The target was a KTSC domain-containing protein from Alteribacter.

Target sequence: MEMEFVQINDQQVKSLAYDDMNQQLHVRYQNGEYLVYYGVKKADYVALQGTADTAGFIDSKIALDYRSERMN

Starting nanobody (VHH) binder, numbered sequentially along the chain: QVQLVESGGGLVQAGGSLRLSCAASGATIDDYRMTWFRQAPGKEREFVAAVRSSSGYATYLPSVKGRFTISRDNAKNTVYLQMSSLKPEDTAVYYCGGPEFGTYGRGGNPIYWGQGTQVTVSS

Structure prediction before any mutation:
């Protein structure tokens, strides 16, 4: 696979994948929702990886700065 | 066309409570993550709370966790923010919206926002 999903220990987020070439952040939720955030800077993805609250960081930072599309 | 109308704001003393409502029309909210934001004068817009479309999962700004509760009533096409133990620092215009109503561009604004509802907390 060109892109690997990393499993996340979070009550809401199941896994993340970052497509560095296209600057796309893929988010799979425990409830089956799948979103892609576009134009996500690598620094913001690195910050996301370092947070203790993945779902909260996405909602409070990523979702404010980047457009998204629900894939399913 | 989609419209979001916030209501329920007002003047309240510290320690008091308010319930904000966000009534949506022109689209159903069932499939969307709904979000409350706030903006105080001279400050950047700040995330307050969000609720997921299919699970009811919620996320909160740490400073309001335990004091505020976001909820949704999909039958009424409405999102609520129950605010308690209000503090002067909660004074702001509160907006309902969400990036999933369309494109939330780079550094950008959500496509669907109401005009906001003012919350003023006096000491």
């Amino acid at each position: 696979m060109e892109m690997e999903f990393v499993q996340i220990n979070d009550q809401q987020v199941k896994s993340l994948a970052y497509d560095d070439m296209n600057q796309q952040l893929h988010v799979r939720y425990q409830n089956g929702e799948y979103l892609v955030y576009y134009g996500v800077k690598k620094a913001d993805y690195v910050a996301l990886q370092g947070t203790a609250d993945t779902a909260g960081f996405i909602d409070s930072k990523i979702a404010l700065d980047y457009r998204s599309e629900r894939m399913n | 066309q989609v419209q979001l109308v916030e209501s329920g704001g007002g003047l309240v003393q510290a320690g008091g409570s308010l319930r904000l409502s966000c009534a949506a029309s022109g689209a159903t909210i069932d499939d969307y993550r709904m979000t409350w934001f706030r903006q105080a004068p001279g400050k950047e817009r700040e995330f307050v709370a969000a609720v997921r479309s299919s699970s009811g999962y919620a996320t909160y700004l740490p400073s309001v966790k335990g004091r505020f509760t976001i909820s949704r009533d999909n039958a009424k096409n409405t999102v609520y923010l129950q605010m308690s133990s209000l503090k002067p620092e909660d004074t702001a215009v509160y907006y309902c919206g969400g990036p999933e109503f369309g494109t939330y561009g780079r550094g950008g604004n959500p496509i669907y926002w109401g005009q906001g509802t003012q919350v003023t907390v006096s000491s």

All structures and binding effects described here are model predictions, and experiments might show otherwise.

## Round 1

Y57K changed a binder CDR2 tyrosine that lay against target Q12. Engagement of the target was predicted to wane, so the starting design remained the current lead. The variant could not be placed reliably on the target. A flexible, charged lysine was probably a poor substitute for the broad face of an aromatic ring.

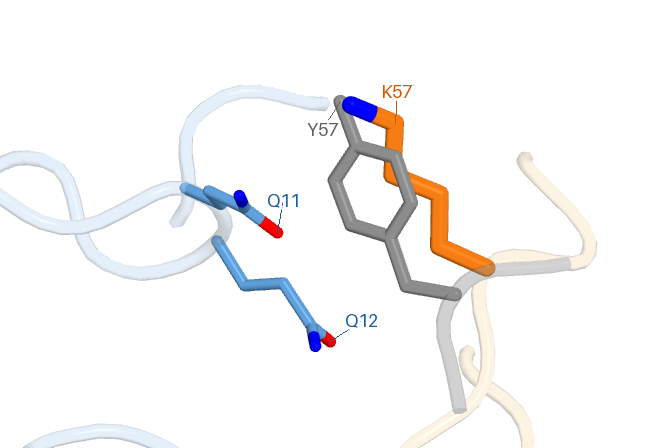
Y57K near target Q11 and Q12, with the old side chain in gray, the new one in orange and target residues in blue. Each close-up shows one of several predicted models, with close polar atoms joined by dashes; the text follows the consensus of the predictions, so the two can differ.

## Round 2

S54R/T103M/G108T changed CDR2 S54, which grazed target N31 and E33, and two CDR3 residues without steady target contacts. The variant's predicted engagement faded, and it was set aside. No dependable binding arrangement emerged, and the loss could not be assigned to any one edit.

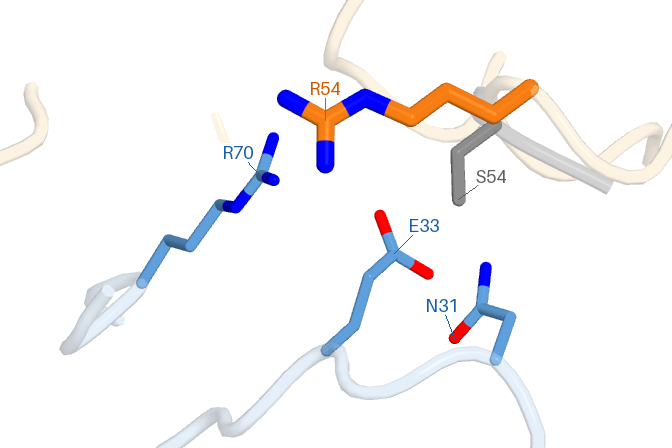
S54R with target N31, E33 and R70.

## Round 3

Consider A50Q, which enlarged a CDR2 alanine resting against target D59. It greatly worsened modelled binding and was not kept. The position of the binder became uncertain, suggesting that the space beside target D59 accommodated a methyl group but not a longer, polar side chain.

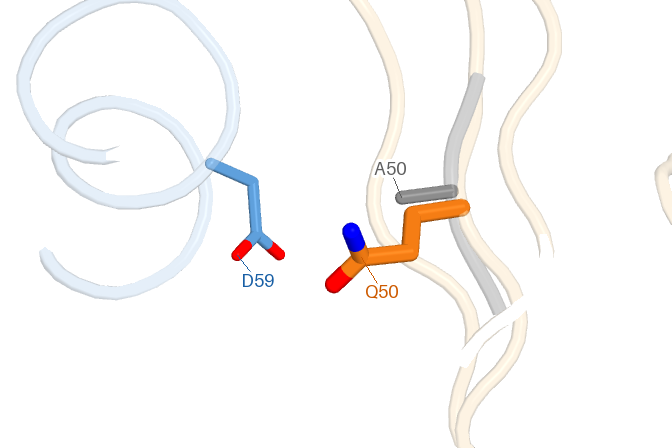
A50Q with target D59.

## Round 4

R33N/R52K replaced two binder arginines that each formed a salt bridge with target D59. R33, in CDR1, also hydrogen-bonded to target Y37, while R52, in CDR2, hydrogen-bonded to target Q12 and lay against Y29.

Due to these edits, the predicted interaction was severely undermined, and the current lead stood. No reliable complex was obtained. Lysine retains the charge of R52 but lacks its flat guanidinium group, which can donate hydrogen bonds in several directions. That may have mattered, although the edits were not separated.

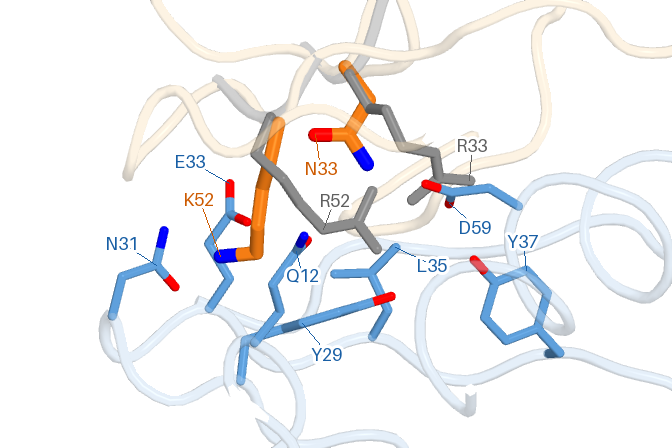
R52K and R33N laid onto the earlier design's pose, with target Q12, Y29, Y37 and D59 among the residues drawn.

## Round 5

A58N/T59Y/G107Y altered two CDR2 residues and a CDR3 glycine with no steady contact. The A58 backbone hydrogen-bonded to target Q12, and T59 sat against A55, G56 and D59 of a target helix, hydrogen-bonding to D59.

There was reason to expect weaker binding, and the edits were dropped. The variant had no well-defined placement. Tyrosine may have been too bulky for the snug site of binder T59, though the other edits could have contributed.

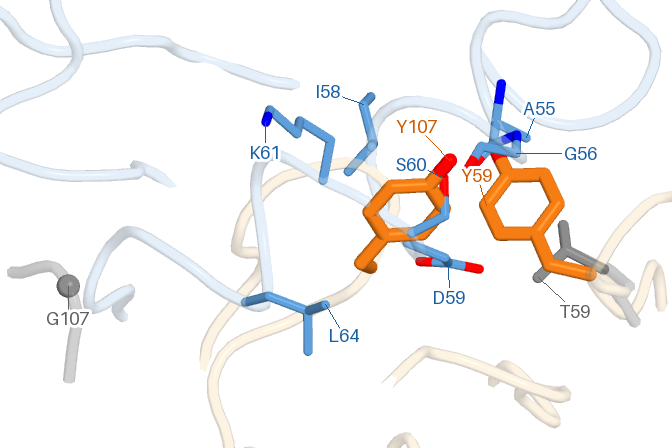
T59Y and G107Y laid onto the earlier design's pose, with nearby target residues including A55, G56, D59 and L64.

## Round 6

R33M/S53R replaced the CDR1 arginine that bonded to target Y37 and D59, and a CDR2 serine that hydrogen-bonded to target E33. Predicted engagement intensified, and this variant became the current lead.

Binder M33 lay against target D59 and A63, while binder R52 picked up a hydrogen bond to target Y37. Binder R53 formed a salt bridge with target E33, although it also touched the like-charged R70. Methionine may have supplied nonpolar contact while leaving the polar partners to R52, but either edit could have driven the gain.

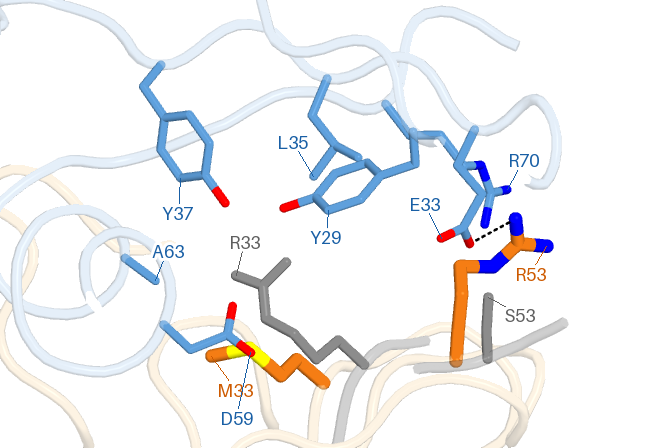
R33M and S53R, with target E33, Y37, D59, A63 and R70 among the residues drawn.

## Round 7

R53E/S54R/G107S reversed the charge of binder R53, which contacted target E33 and R70. It also changed S54, which brushed target N31 and E33, and G107, which brushed target D65. Computed engagement intensified, and all three edits were carried into the current lead.

Binder E53 formed a salt bridge with target R70. Binder R54 also lay against R70, despite their shared charge, and S107 made no steady contact. Turning a repulsion at position 53 into an attraction was a plausible source of the gain, though it was not tested alone.

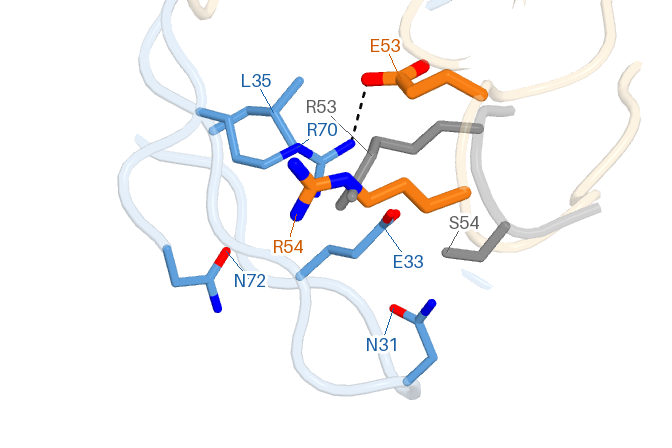
R53E and S54R with target N31, E33, L35, R70 and N72.

## Round 8

Consider Y57H. In the current lead, binder Y57 lay against target Q12, Y29 and N31 and hydrogen-bonded to the N31 backbone. The edit sharply worsened predicted binding and was discarded.

Histidine kept only the contact with target Q12, and binder F47 and A50 lost their contacts with target D59. The smaller ring apparently could not span the site or reach the backbone as the tyrosine hydroxyl had, which may have loosened the neighbouring interface.

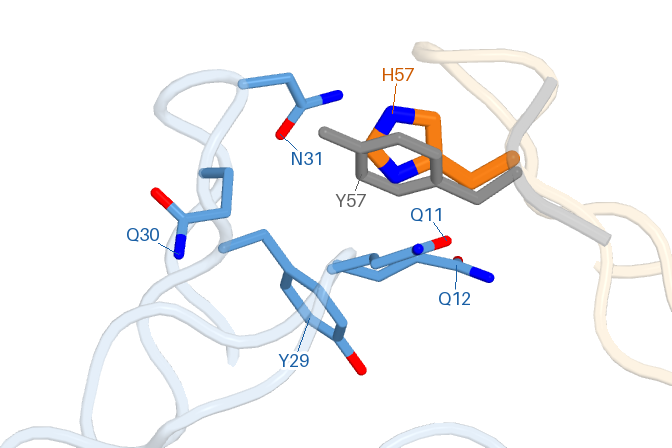
Y57H with target Q11, Q12, Y29, Q30 and N31.

## Round 9

R106Q/S107T changed two CDR3 residues that had no steady target contact. The modelled interaction was essentially undisturbed, and the current lead was retained. Binder Q106 touched target R67, and T107 hydrogen-bonded to target S68. These contacts brought no evident benefit, perhaps because exposed polar groups bond about as well with water.

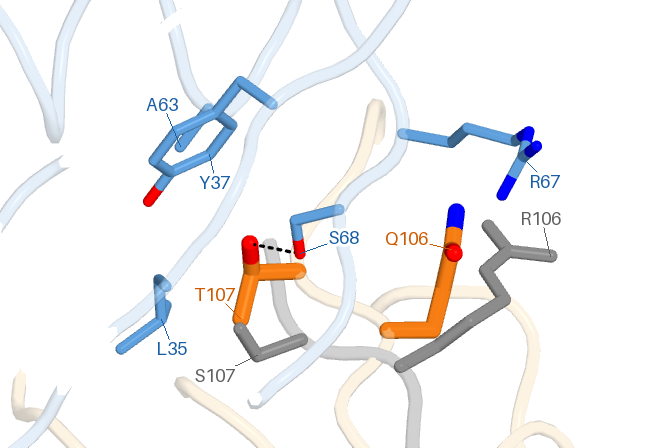
S107T and R106Q with target L35, Y37, A63, R67 and S68.

## Round 10

R52K/T59P changed both CDR2 residues that bonded to target D59. Binder R52 now also hydrogen-bonded to target Y29 and Y37, and T59 still rested on target A55 and G56.

There was reason to expect much weaker binding, so neither edit was kept. The binder could not be positioned with confidence. Lysine probably could not reproduce the arginine's network, while proline removes a hydroxyl and constrains the backbone. Their separate effects were unresolved.

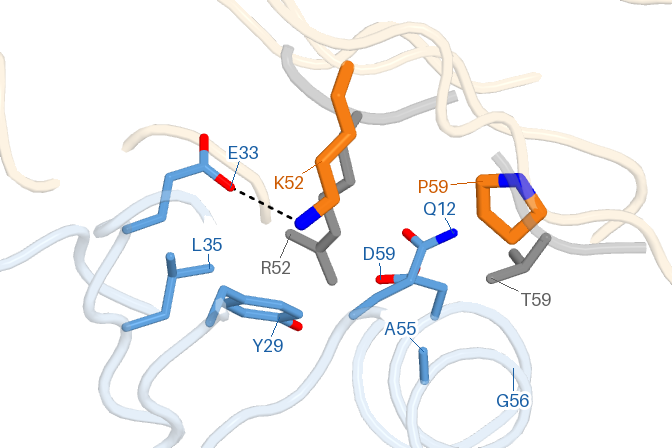
R52K and T59P, with target Y29, A55, G56 and D59 among the residues drawn.

## Round 11

R52F replaced only the binder arginine linking target Y29, Y37 and D59. Predicted engagement waned steeply, and the current lead was unchanged. No trustworthy placement was found. Phenylalanine offers neither charge nor side-chain hydrogen bonds, so this site seemed to need the polar chemistry of arginine, consistent with both variants containing R52K.

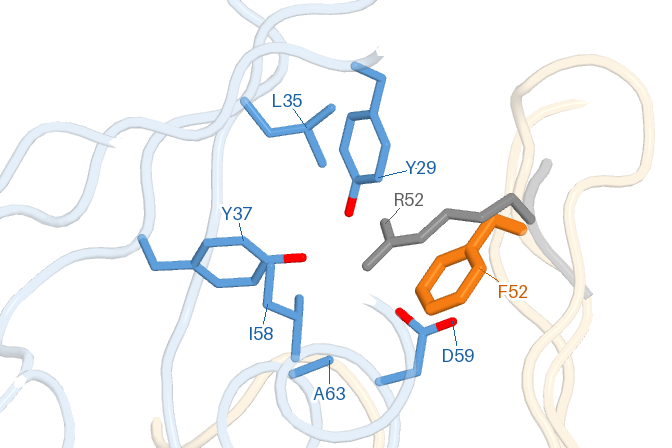
R52F laid onto the earlier design's pose, with target Y29, L35, Y37, I58, D59 and A63.

## Round 12

G105S added a small side chain at a CDR3 position without steady target contact. The variant's computed engagement remained about level, and it was not adopted. Serine likewise found no lasting partner, suggesting that the position lay outside the working interface.

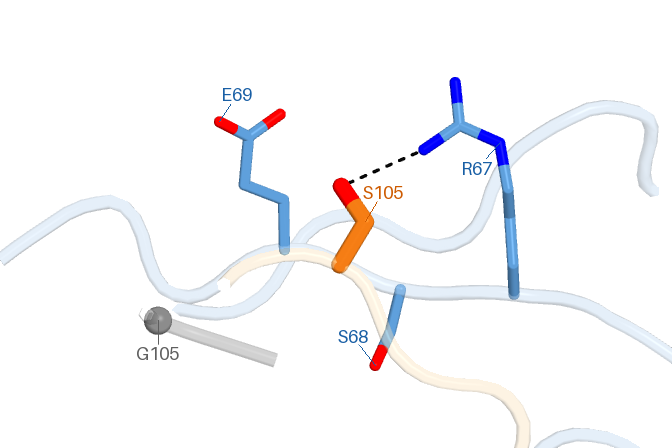
G105S, with the old binder laid onto the new pose, near target R67, S68 and E69.

## Round 13

Consider S55Y/A58G/S107T. Binder S55 grazed target N31 and E33, the A58 backbone bonded to target Q12, and S107 had no steady contact. Together the edits greatly worsened modelled binding and were rejected.

Binder Y55 found no steady partner, G58 kept the backbone bond, and T107 only brushed target S68. Binder Y57 gained a backbone bond to target Q12 but lost its contact with Y29 and its bond to N31. Binder R106 replaced R54 as the like charge near target R70. Since S107T had been tolerated in round 9, the CDR2 edits were the likelier cause, perhaps by unseating Y57.

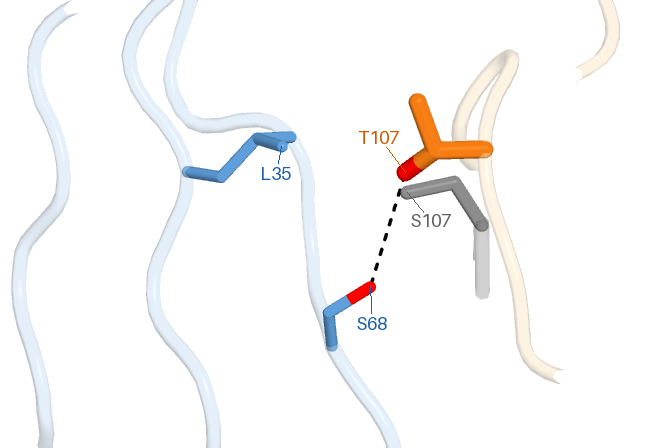
S107T with target L35 and S68.

## Round 14

T103M replaced a CDR3 threonine that made no steady contact with the target. Due to this edit, the predicted interaction was reinforced, and the variant became the current lead. Methionine made no steady contact either, so the contacts did not explain the gain. An indirect effect on loop shape was possible.

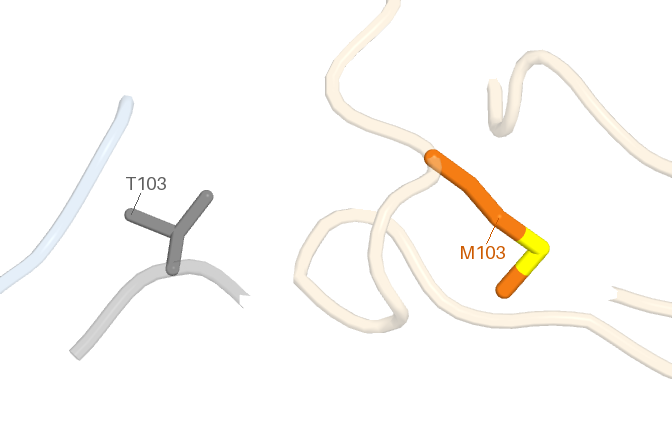
T103M, with the old binder laid onto the new pose and no target residue close enough to draw.

## Round 15

G56S changed a CDR2 glycine with no steady target contact. There was reason to expect neither stronger nor weaker binding, and the current lead stayed. Serine gained no partner, while binder E53 lost its contact and salt bridge with target R70. That this cost so little suggested the bridge was not essential.

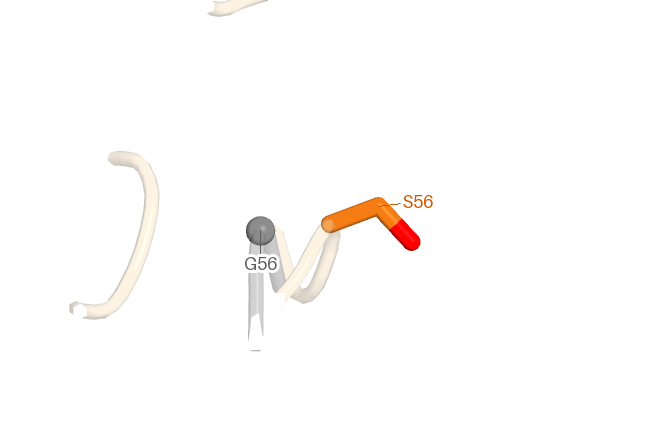
G56S, with no target residue close enough to draw.

## Round 16

G108T replaced a CDR3 glycine that lightly touched target L64 and D65. Predicted engagement waned, and the edit was not kept. The loss came despite a new hydrogen bond from binder T108 to target S68. A branched side chain may have restricted a loop conformation available to glycine, which would also fit round 2.

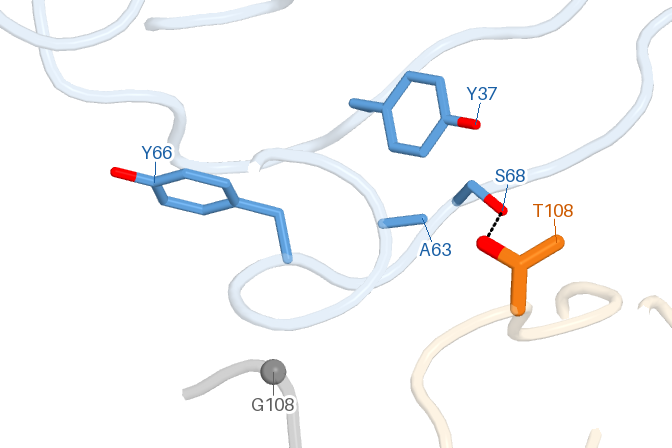
G108T, with the old binder laid onto the new pose, near target Y37, A63, Y66 and S68.

## Round 17

E53R/P99I/G108T changed binder E53, paired with target R70; CDR3 P99, which lay against target A63 and L64; and G108, which grazed target L64 and D65. The variant's modelled engagement faded sharply, and it was discarded.

The binder shifted on the target. Its R53 met the like-charged target R70, I99 kept the proline's contacts, and T108 had no steady partner. New contacts from binder D31 to target R70 (a salt bridge), R52 to target Y29 and N109 to target R67 did not compensate. Arginine at 53 had been part of the gain in round 6, but it now sat beside binder R54, so crowded positive charge may have added to the cost of the CDR3 edits.

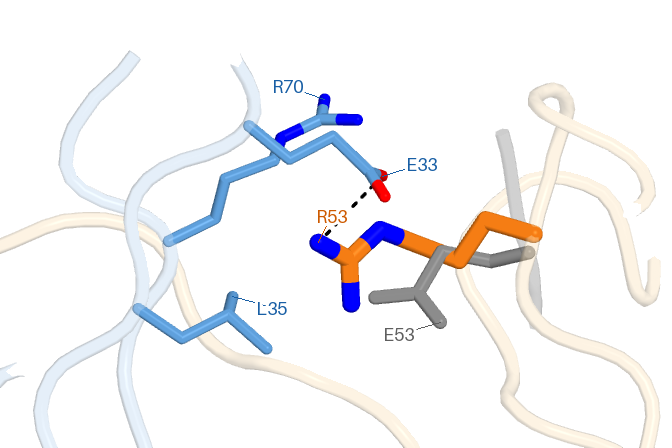
E53R with target E33, L35 and R70.

## Round 18

Consider S107A, which removed the hydroxyl from a CDR3 serine that brushed target D65. It left predicted binding much as it was and was not adopted. Alanine made no steady contact, so the hydroxyl appeared to contribute little.

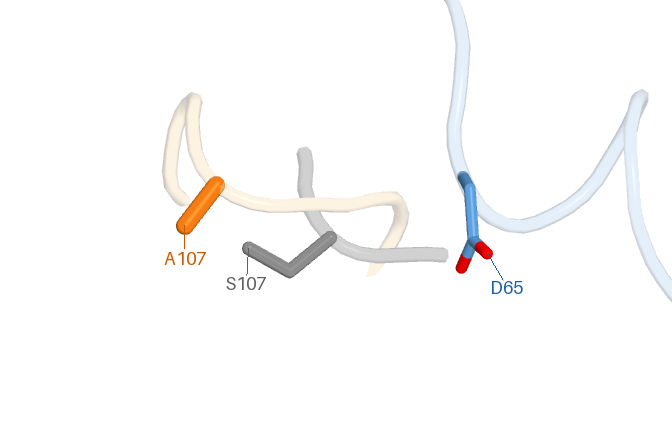
S107A with target D65.

## Round 19

G56S/P99I/G108T changed binder G56, which had no steady partner; P99, which rested on target A63 and L64; and G108, which skimmed target L64 and D65. Due to these edits, the computed interaction was undermined, and the current lead was kept.

The binder shifted, with S56 still unengaged, I99 retaining only target L64, and T108 grazing target D65 and R67. Binder R52 gained contact with target Y29 and a salt bridge to E33 but lost its bond to Y37. Binder S55 bonded to target E33, and binder E53 no longer rested on target R70. G108T had been unfavorable alone and might have accounted for the loss, leaving the effect of P99I uncertain.

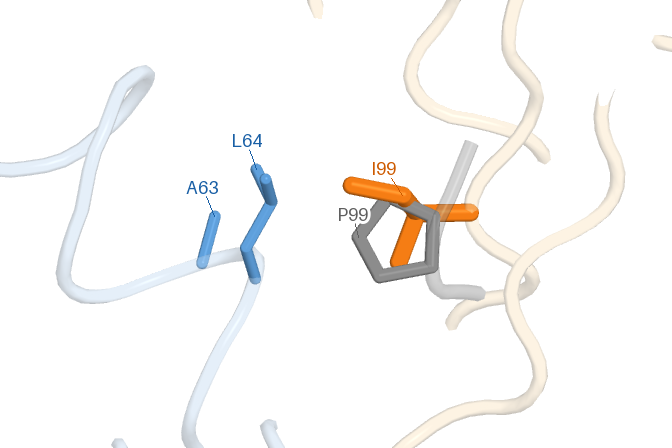
P99I with target A63 and L64.

## Overall design and target preferences

The best design came from round 14 and carried R33M/S53E/S54R/T103M/G107S relative to the start. It was predicted to bind far better than the starting nanobody, with a confidently modelled interface.

Final sequence: QVQLVESGGGLVQAGGSLRLSCAASGATIDDYMMTWFRQAPGKEREFVAAVRERSGYATYLPSVKGRFTISRDNAKNTVYLQMSSLKPEDTAVYYCGGPEFGMYGRSGNPIYWGQGTQVTVSS

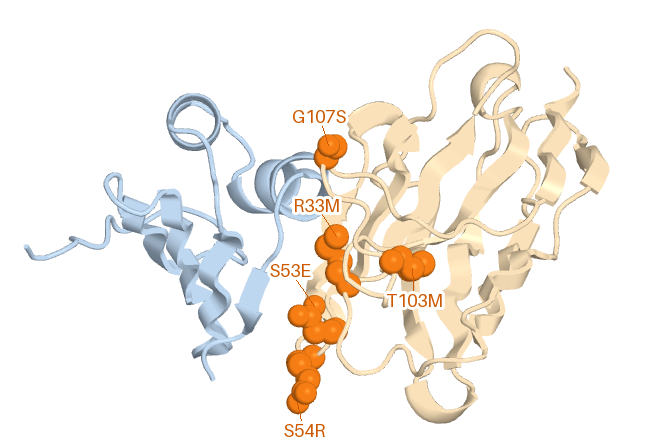
The whole final complex, with the target in pale blue, the binder in pale orange and side chains that differ from the start as orange spheres.

The predictions favored an interface built on CDR2 and centred on target D59. They called for arginine at binder position 52 to link target D59, Y29 and Y37, and tyrosine at 57 to span target Q12, Y29 and N31. Small residues suited the positions against the target helix, with alanine at 50 and threonine at 59, while the backbone at 58 bonded to target Q12.

Nonpolar binder residues M33, F37, F47 and P99 covered target D59, S60, A63 and L64, though none was tested alone. Binder E53 and R54 faced target R70, where an acidic partner seemed helpful but not essential. In CDR3, R106 lay against target D65 and Y66, methionine at 103 was favored for unexplained reasons, and small changes at 105 and 107 mattered little.

The predictions argued against replacing binder R52 or Y57, enlarging A50, or exchanging G108 for threonine. Placing arginines at both 53 and 54 was also suspect, and extra hydrogen bonds from CDR3 to target S68 brought no predicted gain.